The target was a threonine/serine exporter family protein from Vibrio cholerae.

Target sequence: SKQRAVSRLIAQAGQMFLAAGAVSTLVGVIMRRLGVACGLCEVEVSLSASWLVVTTVYKELWITTGRRSPDRGIYMGVVTQIQR

Starting minibinder: NKIMERFKEALKEGVEEFKKEVKSEVKRAVRELRKMKERIKKKKKKGSEEAEEEIEEIDEEIRAIRKESKKEKPAKEIEKVILSDLKEFAKED

Modelled complex:
């Protein structure tokens, strides 16, 4: 269905932003904006260490899509190693 | 097609927000490294060779962070892949 295809596209975008190093709050904002652009009623995002899970709502239909959480970007390791 | 245009604009806005986030994170990291360097410099008057090595390591890290942050490949890849898939979705539908 069209909603399922859009949901997959939104999840793919979120996964790519995470892999590039975007913080999870920004990824959530971006994914919700993409859903609004497509006319979805709601986009709910759940991010864990293993999974990025997206639930979209359109005209009372709920679709849940999951993708594996990627490794984060390289900048996180550098900042963490430098103590203060 | 209005939906595709809205999606494309929302994606572009997201990419720009991401680029701003990277720049902000780089500035913050460099600022913290410079603070560490200044703390070490206060001890430099003691003639510590270890302090000079630490300062050089910090300078190398600042250069590395700035070099990596100028790479635009991740942002271009996101737009390329997602817009390509959007076009296929609209075409096949």
């Amino acid at each position: 269905s069209k909603q399922r295809a859009v949901s997959r596209l939104i999840a793919q975008a979120g996964q790519m932003f995470l892999a590039a190093g975007a913080v999870s709050t920004l990824v959530g904002v971006i994914m919700r904006r993409l859903g609004v652009a497509c006319g979805l009623c709601e986009v709910e995002v759940s991010l864990s260490a293993s999974w990025l899970v997206v639930t979209t709502v359109y005209k009372e239909l709920w679709i849940t899509t999951g993708r594996r959480s990627p490794d984060r970007g390289i900048y996180m390791g550098v900042v963490t190693q430098i103590q203060r | 097609n209005k939906i595709m245009e809205r999606f494309k604009e929302a994606l572009k806005e997201g990419v720009e927000e991401f680029k701003k986030e990277v720049k902000s994170e780089v500035k913050r990291a460099v600022r913290e490294l410079r603070k560490m360097k200044e703390r070490i410099k206060k001890k430099k008057k003691k003639g510590s060779e270890e302090a000079e090595e630490e300062i050089e390591e910090i300078d190398e890290e600042i250069r590395a962070i700035r070099k990596e942050s100028k790479k635009e490949k991740p942002a271009k890849e996101i737009e390329k892949v997602i817009l390509s898939d959007l076009k296929e979705f609209a075409k096949e539908d």

Every structure and binding effect described here was predicted by computer rather than measured.

The first design made the swaps I82L and L86F in the binder's third helix. I82 had rested against target L9, Q12, A13 and M16, and L86 against target L9. It seemed that the pair left predicted affinity about where it was, so the starting design stayed. L82 kept its neighbors except L9, which F86 still touched. Both positions remained hydrophobic, probably enough for this largely nonpolar surface.

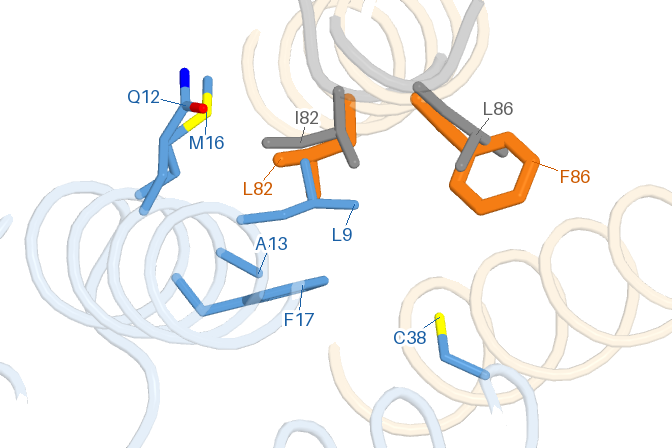
I82L and L86F near target L9, Q12, A13 and M16, with old side chains in gray, new ones in orange and target residues in blue. Throughout, dashed lines are the polar contacts of just the one model drawn; the description keeps to bonds found in a majority of the models.

R6A, A10K and F18H altered the first helix, where R6 had touched target A37, A10 had touched L34, and F18 had lain against target F17, A20 and A22. The swaps rendered the binder less potent in the prediction and were dropped. A6 still met A37, K10 only grazed the target, and H18 kept its neighbors while adding G21 and a hydrogen bond to the A20 backbone. Placing polar groups on nonpolar patches may have cost more than that bond returned.

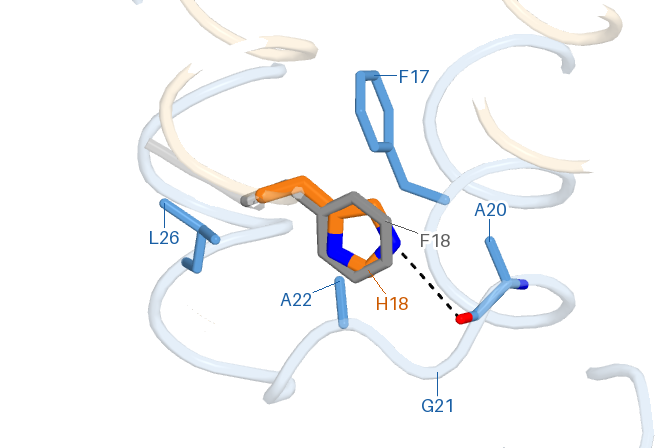
F18H beside target F17, A20, G21 and A22.

The next design combined E54H and E61G in the second helix with F89I in the third. E54 had no lasting target contact, E61 had brushed target V78 and I82, and F89 had covered target K2, A5 and V6. The prediction was a better binder, and this became the best design so far. I89 sat against target A5 and L9, while H54 and G61 made only marginal contact. Elsewhere, binder E25 gained hydrogen bonds to the backbone of target I74 and Y75. The binder may have settled more snugly, though no single swap could be credited.

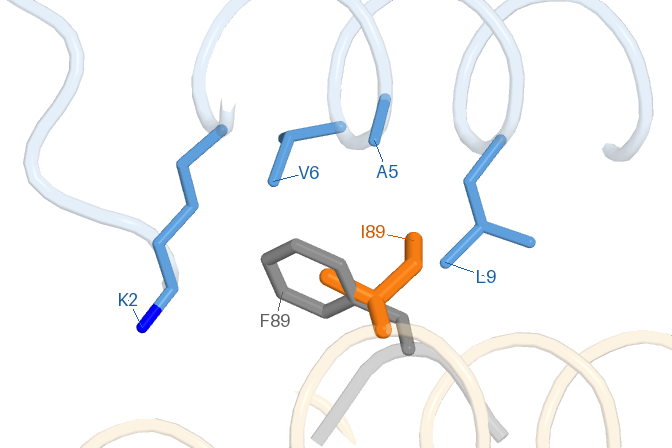
F89I among target K2, A5, V6 and L9.

I3V in the first helix came with E57K in the second. I3 had skimmed target A37 and C38, and E57 had skimmed target I82. The predicted effect on binding, judged against the best design so far, was neutral, and neither was kept. The new side chains made the same faint contacts, suggesting that these fringe positions contributed little.

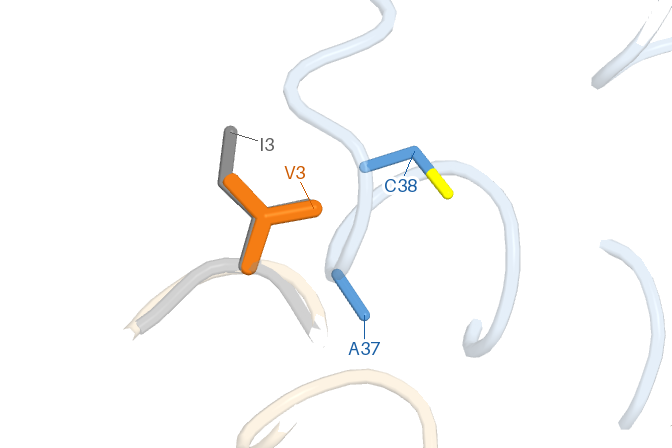
I3V next to target A37 and C38.

K43A changed a first-helix residue with no persistent target contact, and D93N changed the binder's final residue, which had formed a salt bridge with target K2. Against the target, this variant was predicted to perform worse than the best design so far and was set aside. N93 still touched K2 without the charge pairing, and binder E25 lost its bonds to the target backbone. Either loss could have mattered, and the contacts did not explain the distant change at E25.

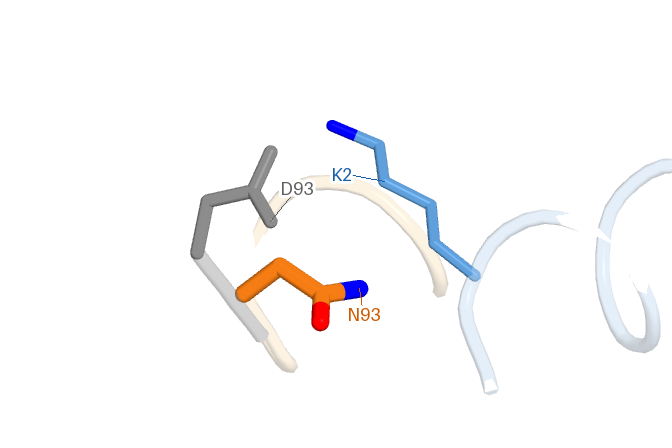
D93N beside target K2.

D93N was then paired with G14S in the first helix. G14 had lightly touched target F17 and I30, and D93 had held the bridge to K2. Carrying these swaps, the modelled complex appeared about as stable as with the best design so far, which stayed. S14 fitted against I30 and hydrogen-bonded to target R33, while N93 hardly reached K2. The hydroxyl's gain may have offset small losses elsewhere.

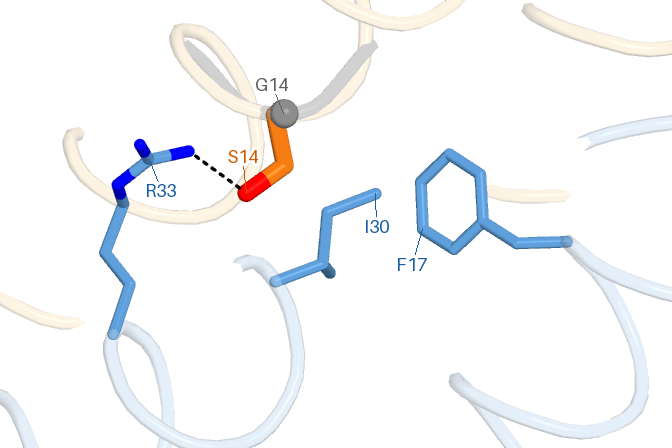
G14S with target F17, I30 and R33.

F7L and L33R both lay in the first helix. F7 had nestled among target L9, L34 and C38, and binder L33 had leaned on target V79 and I82. It seemed that the swaps left predicted affinity far lower, and they were discarded. The binder could no longer be placed reliably. Shrinking an aromatic anchor or pushing a charge onto a greasy patch could each have been responsible.

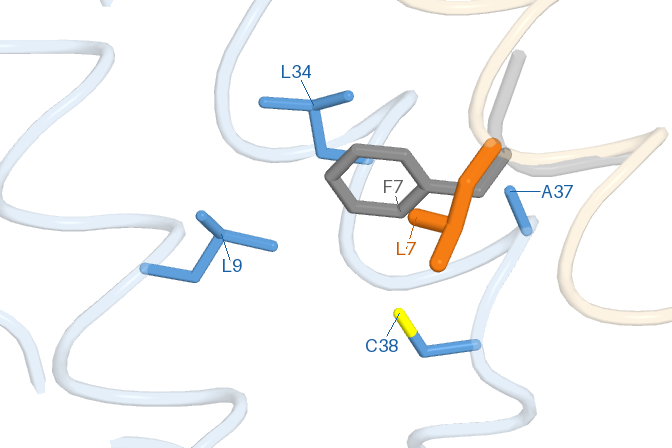
F7L with target L9, L34, A37 and C38.

G14L and F18K changed neighboring turns of the same helix. G14 had been in slight contact with target F17 and I30, and F18 had covered target F17, A20 and A22. The pair rendered the binder far less potent by prediction and was not retained. No trustworthy bound arrangement emerged. Leucine may have crowded a spot with room for serine, and lysine was likely a poor substitute for a nonpolar ring.

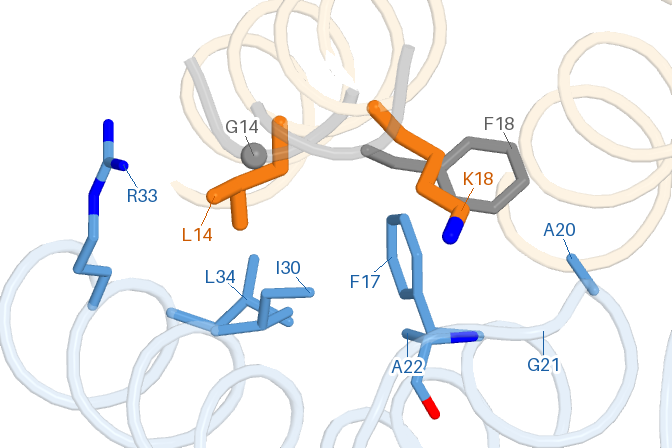
F18K and G14L near target F17, A20, A22, I30 and R33.

Another design carried A10I and F18W. A10 had touched target R33 and L34, and F18 had its contacts with F17, A20 and A22. The computed result was a worse binder, so both were left behind. I10 kept the same partners. W18 hydrogen-bonded to the A20 backbone but lost target F17, as did binder L11, and binder R6 ended up near the like charge of target R33. The added bulk probably nudged the helix out of position.

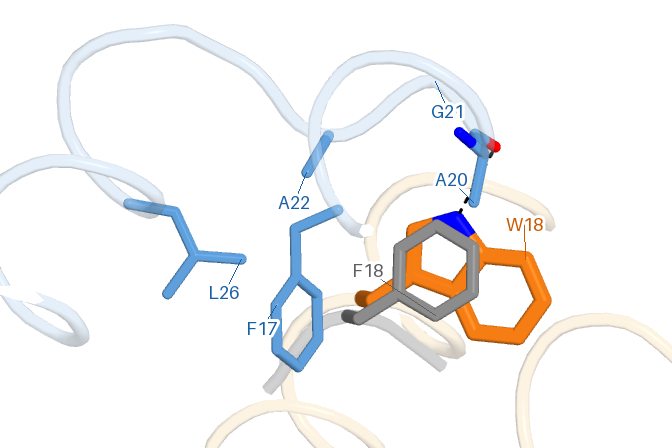
F18W beside target F17, A20 and A22.

E25Q in the first helix was combined with D93N. E25 had lain along target G73, Y75 and M76, bonding to the backbone from I74 to M76, and D93 had paired with K2. The predicted effect on binding was an improvement, making this the best design so far. Q25 hydrogen-bonded to the backbone of target G21 and rested on Y75, while N93 only brushed K2. Since D93N had brought no gain in its earlier pairings, E25Q was the likelier cause. Unlike a carboxylate, its amide can donate a hydrogen bond to a backbone carbonyl.

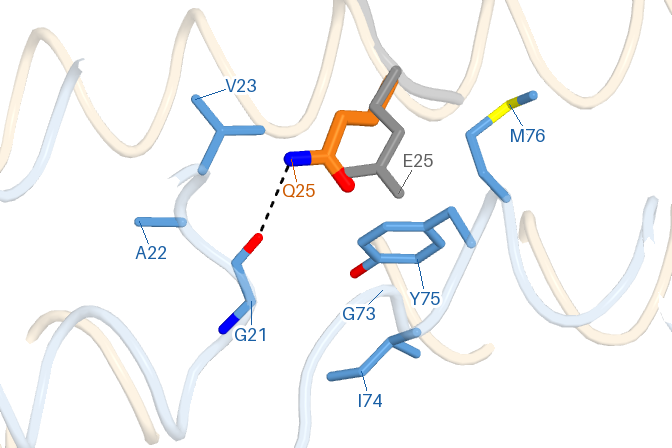
E25Q amid target G21, G73, I74, Y75 and M76.

R28Y in the first helix accompanied I78Q in the third. R28 had grazed target M76, and I78 had sat against target M16 and F17. This variant was predicted to perform far worse than the best design so far and was dropped. Its position on the target was uncertain, leaving no contacts to read. A polar amide against methionine and phenylalanine was the likelier problem, though the tyrosine could not be cleared.

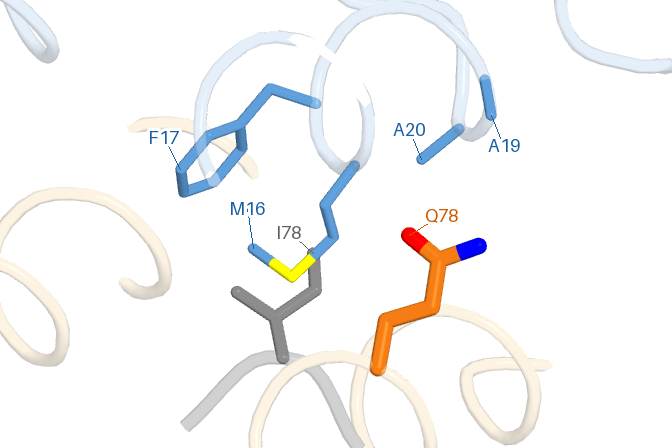
I78Q near target M16 and F17.

E17D, R28E and L86F came next. Binder E17 had touched target L26 and formed a salt bridge with target R33, R28 had grazed M76, and L86 had met L9. With these swaps, the predicted complex looked about as stable as with the best design so far, so none was adopted. D17 kept the bridge but lost L26, E28 lay against M76, and F86 reached both L9 and target C38. Preserving the acid at 17 and the hydrophobe at 86 apparently sufficed.

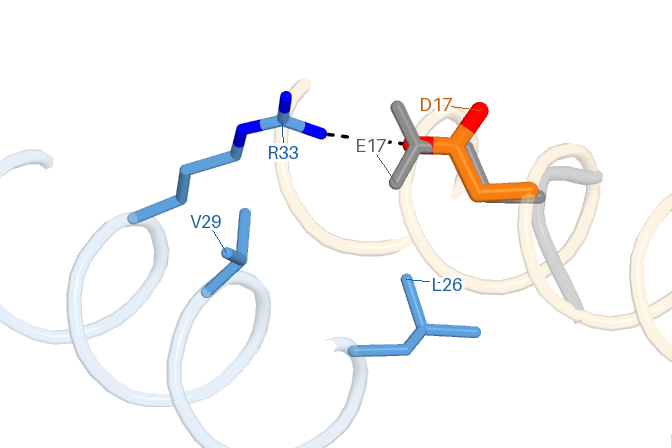
E17D with target L26 and R33.

E21F and A29M in the first helix were joined by I82T in the third. E21 had contacted target V23 and L26, A29 had contacted Y75, and binder I82 had spanned target L9, Q12, A13 and M16. The swaps seemed to leave predicted affinity much lower and were rejected. F21 added target A22 and M29 added V79, but T82 retained only L9, and binder Q25 lost its hold on G21 and Y75. Threonine was probably too small and polar where leucine had been tolerated, though the bulkier swaps may have contributed.

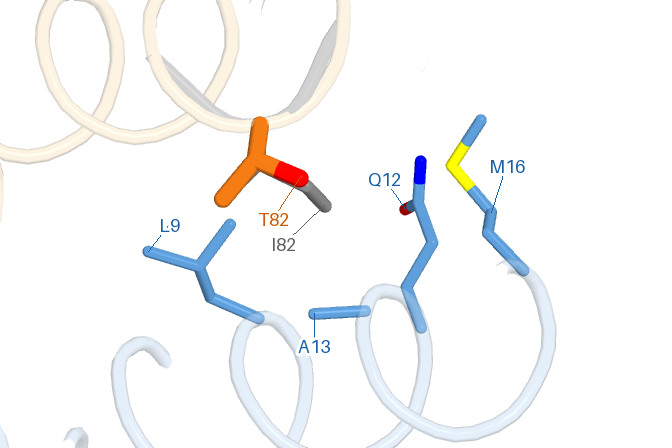
I82T facing target L9, Q12, A13 and M16.

R6Y in the first helix was tried with V81M in the third. R6 had touched target A37, and V81 had touched M16. They rendered the binder less potent in the model and were not carried forward. Both new residues kept the same partners, so the contacts did not explain the decline.

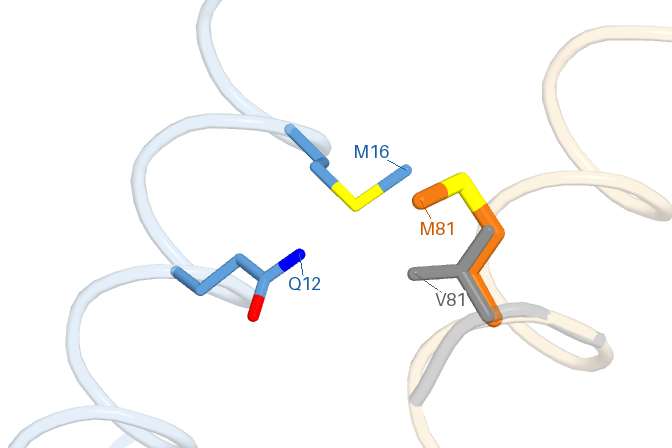
V81M beside target Q12 and M16.

F7L was next combined with Q25S. F7 had been lodged among target L9, L34 and C38, and Q25 had bonded to the G21 backbone while touching Y75. The forecast was a far worse binder, and the best design so far stood. No dependable binding mode was found. Both designs containing F7L had ended this way, suggesting that leucine could not fill the ring's space, although serine may also have been too short to reach G21.

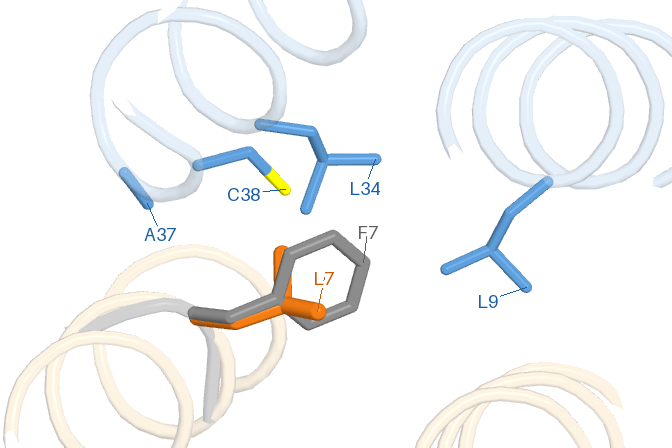
F7L among target L9, L34, A37 and C38.

G14S was paired with E21N in the first helix. G14 had only skimmed target F17 and I30, and E21 had rested on V23 and L26. The predicted effect on binding, relative to the best design so far, was an improvement, and both were kept. S14 settled against F17 and I30 and hydrogen-bonded to target R33. N21 kept its neighbors and bonded to the V23 backbone. Small, neutral polar groups seemed to suit these close quarters, though neither swap was tested alone.

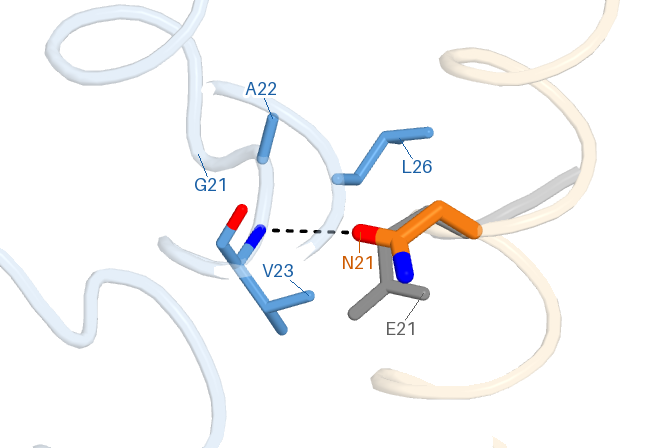
E21N with target G21, A22, V23 and L26.

That design was the best overall, predicted to bind far better than the start and with a confidently modelled interface. It carried G14S, E21N, E25Q, E54H, E61G, F89I and D93N.

Final sequence: NKIMERFKEALKESVEEFKKNVKSQVKRAVRELRKMKERIKKKKKKGSEEAEEHIEEIDEGIRAIRKESKKEKPAKEIEKVILSDLKEIAKEN

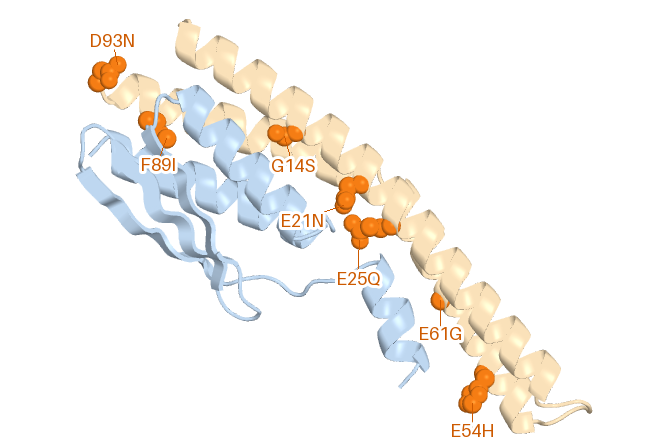
The final complex, with the target in pale blue, the binder in pale orange and side chains that differ from the start as orange spheres.

For this target, the predictions favored hydrophobic anchors of the proper size: binder F7 against target L9, L34 and C38, F18 against F17, A20 and A22, and I78 against M16 and F17. Position 82 accepted isoleucine or leucine, 86 accepted leucine or phenylalanine, and the best design had isoleucine at 89. Around these anchors, the predictions favored neutral amides at 21 and 25 for the backbone of target V23 and G21, and serine at 14 plus an acid at 17 for target R33. The salt bridge to target K2 appeared dispensable. They disfavored designs that shrank F7, replaced F18, enlarged positions 10 or 14 much, or put polar or charged side chains at binder positions 33, 78 or 82, with the caveat that each of these swaps came alongside others.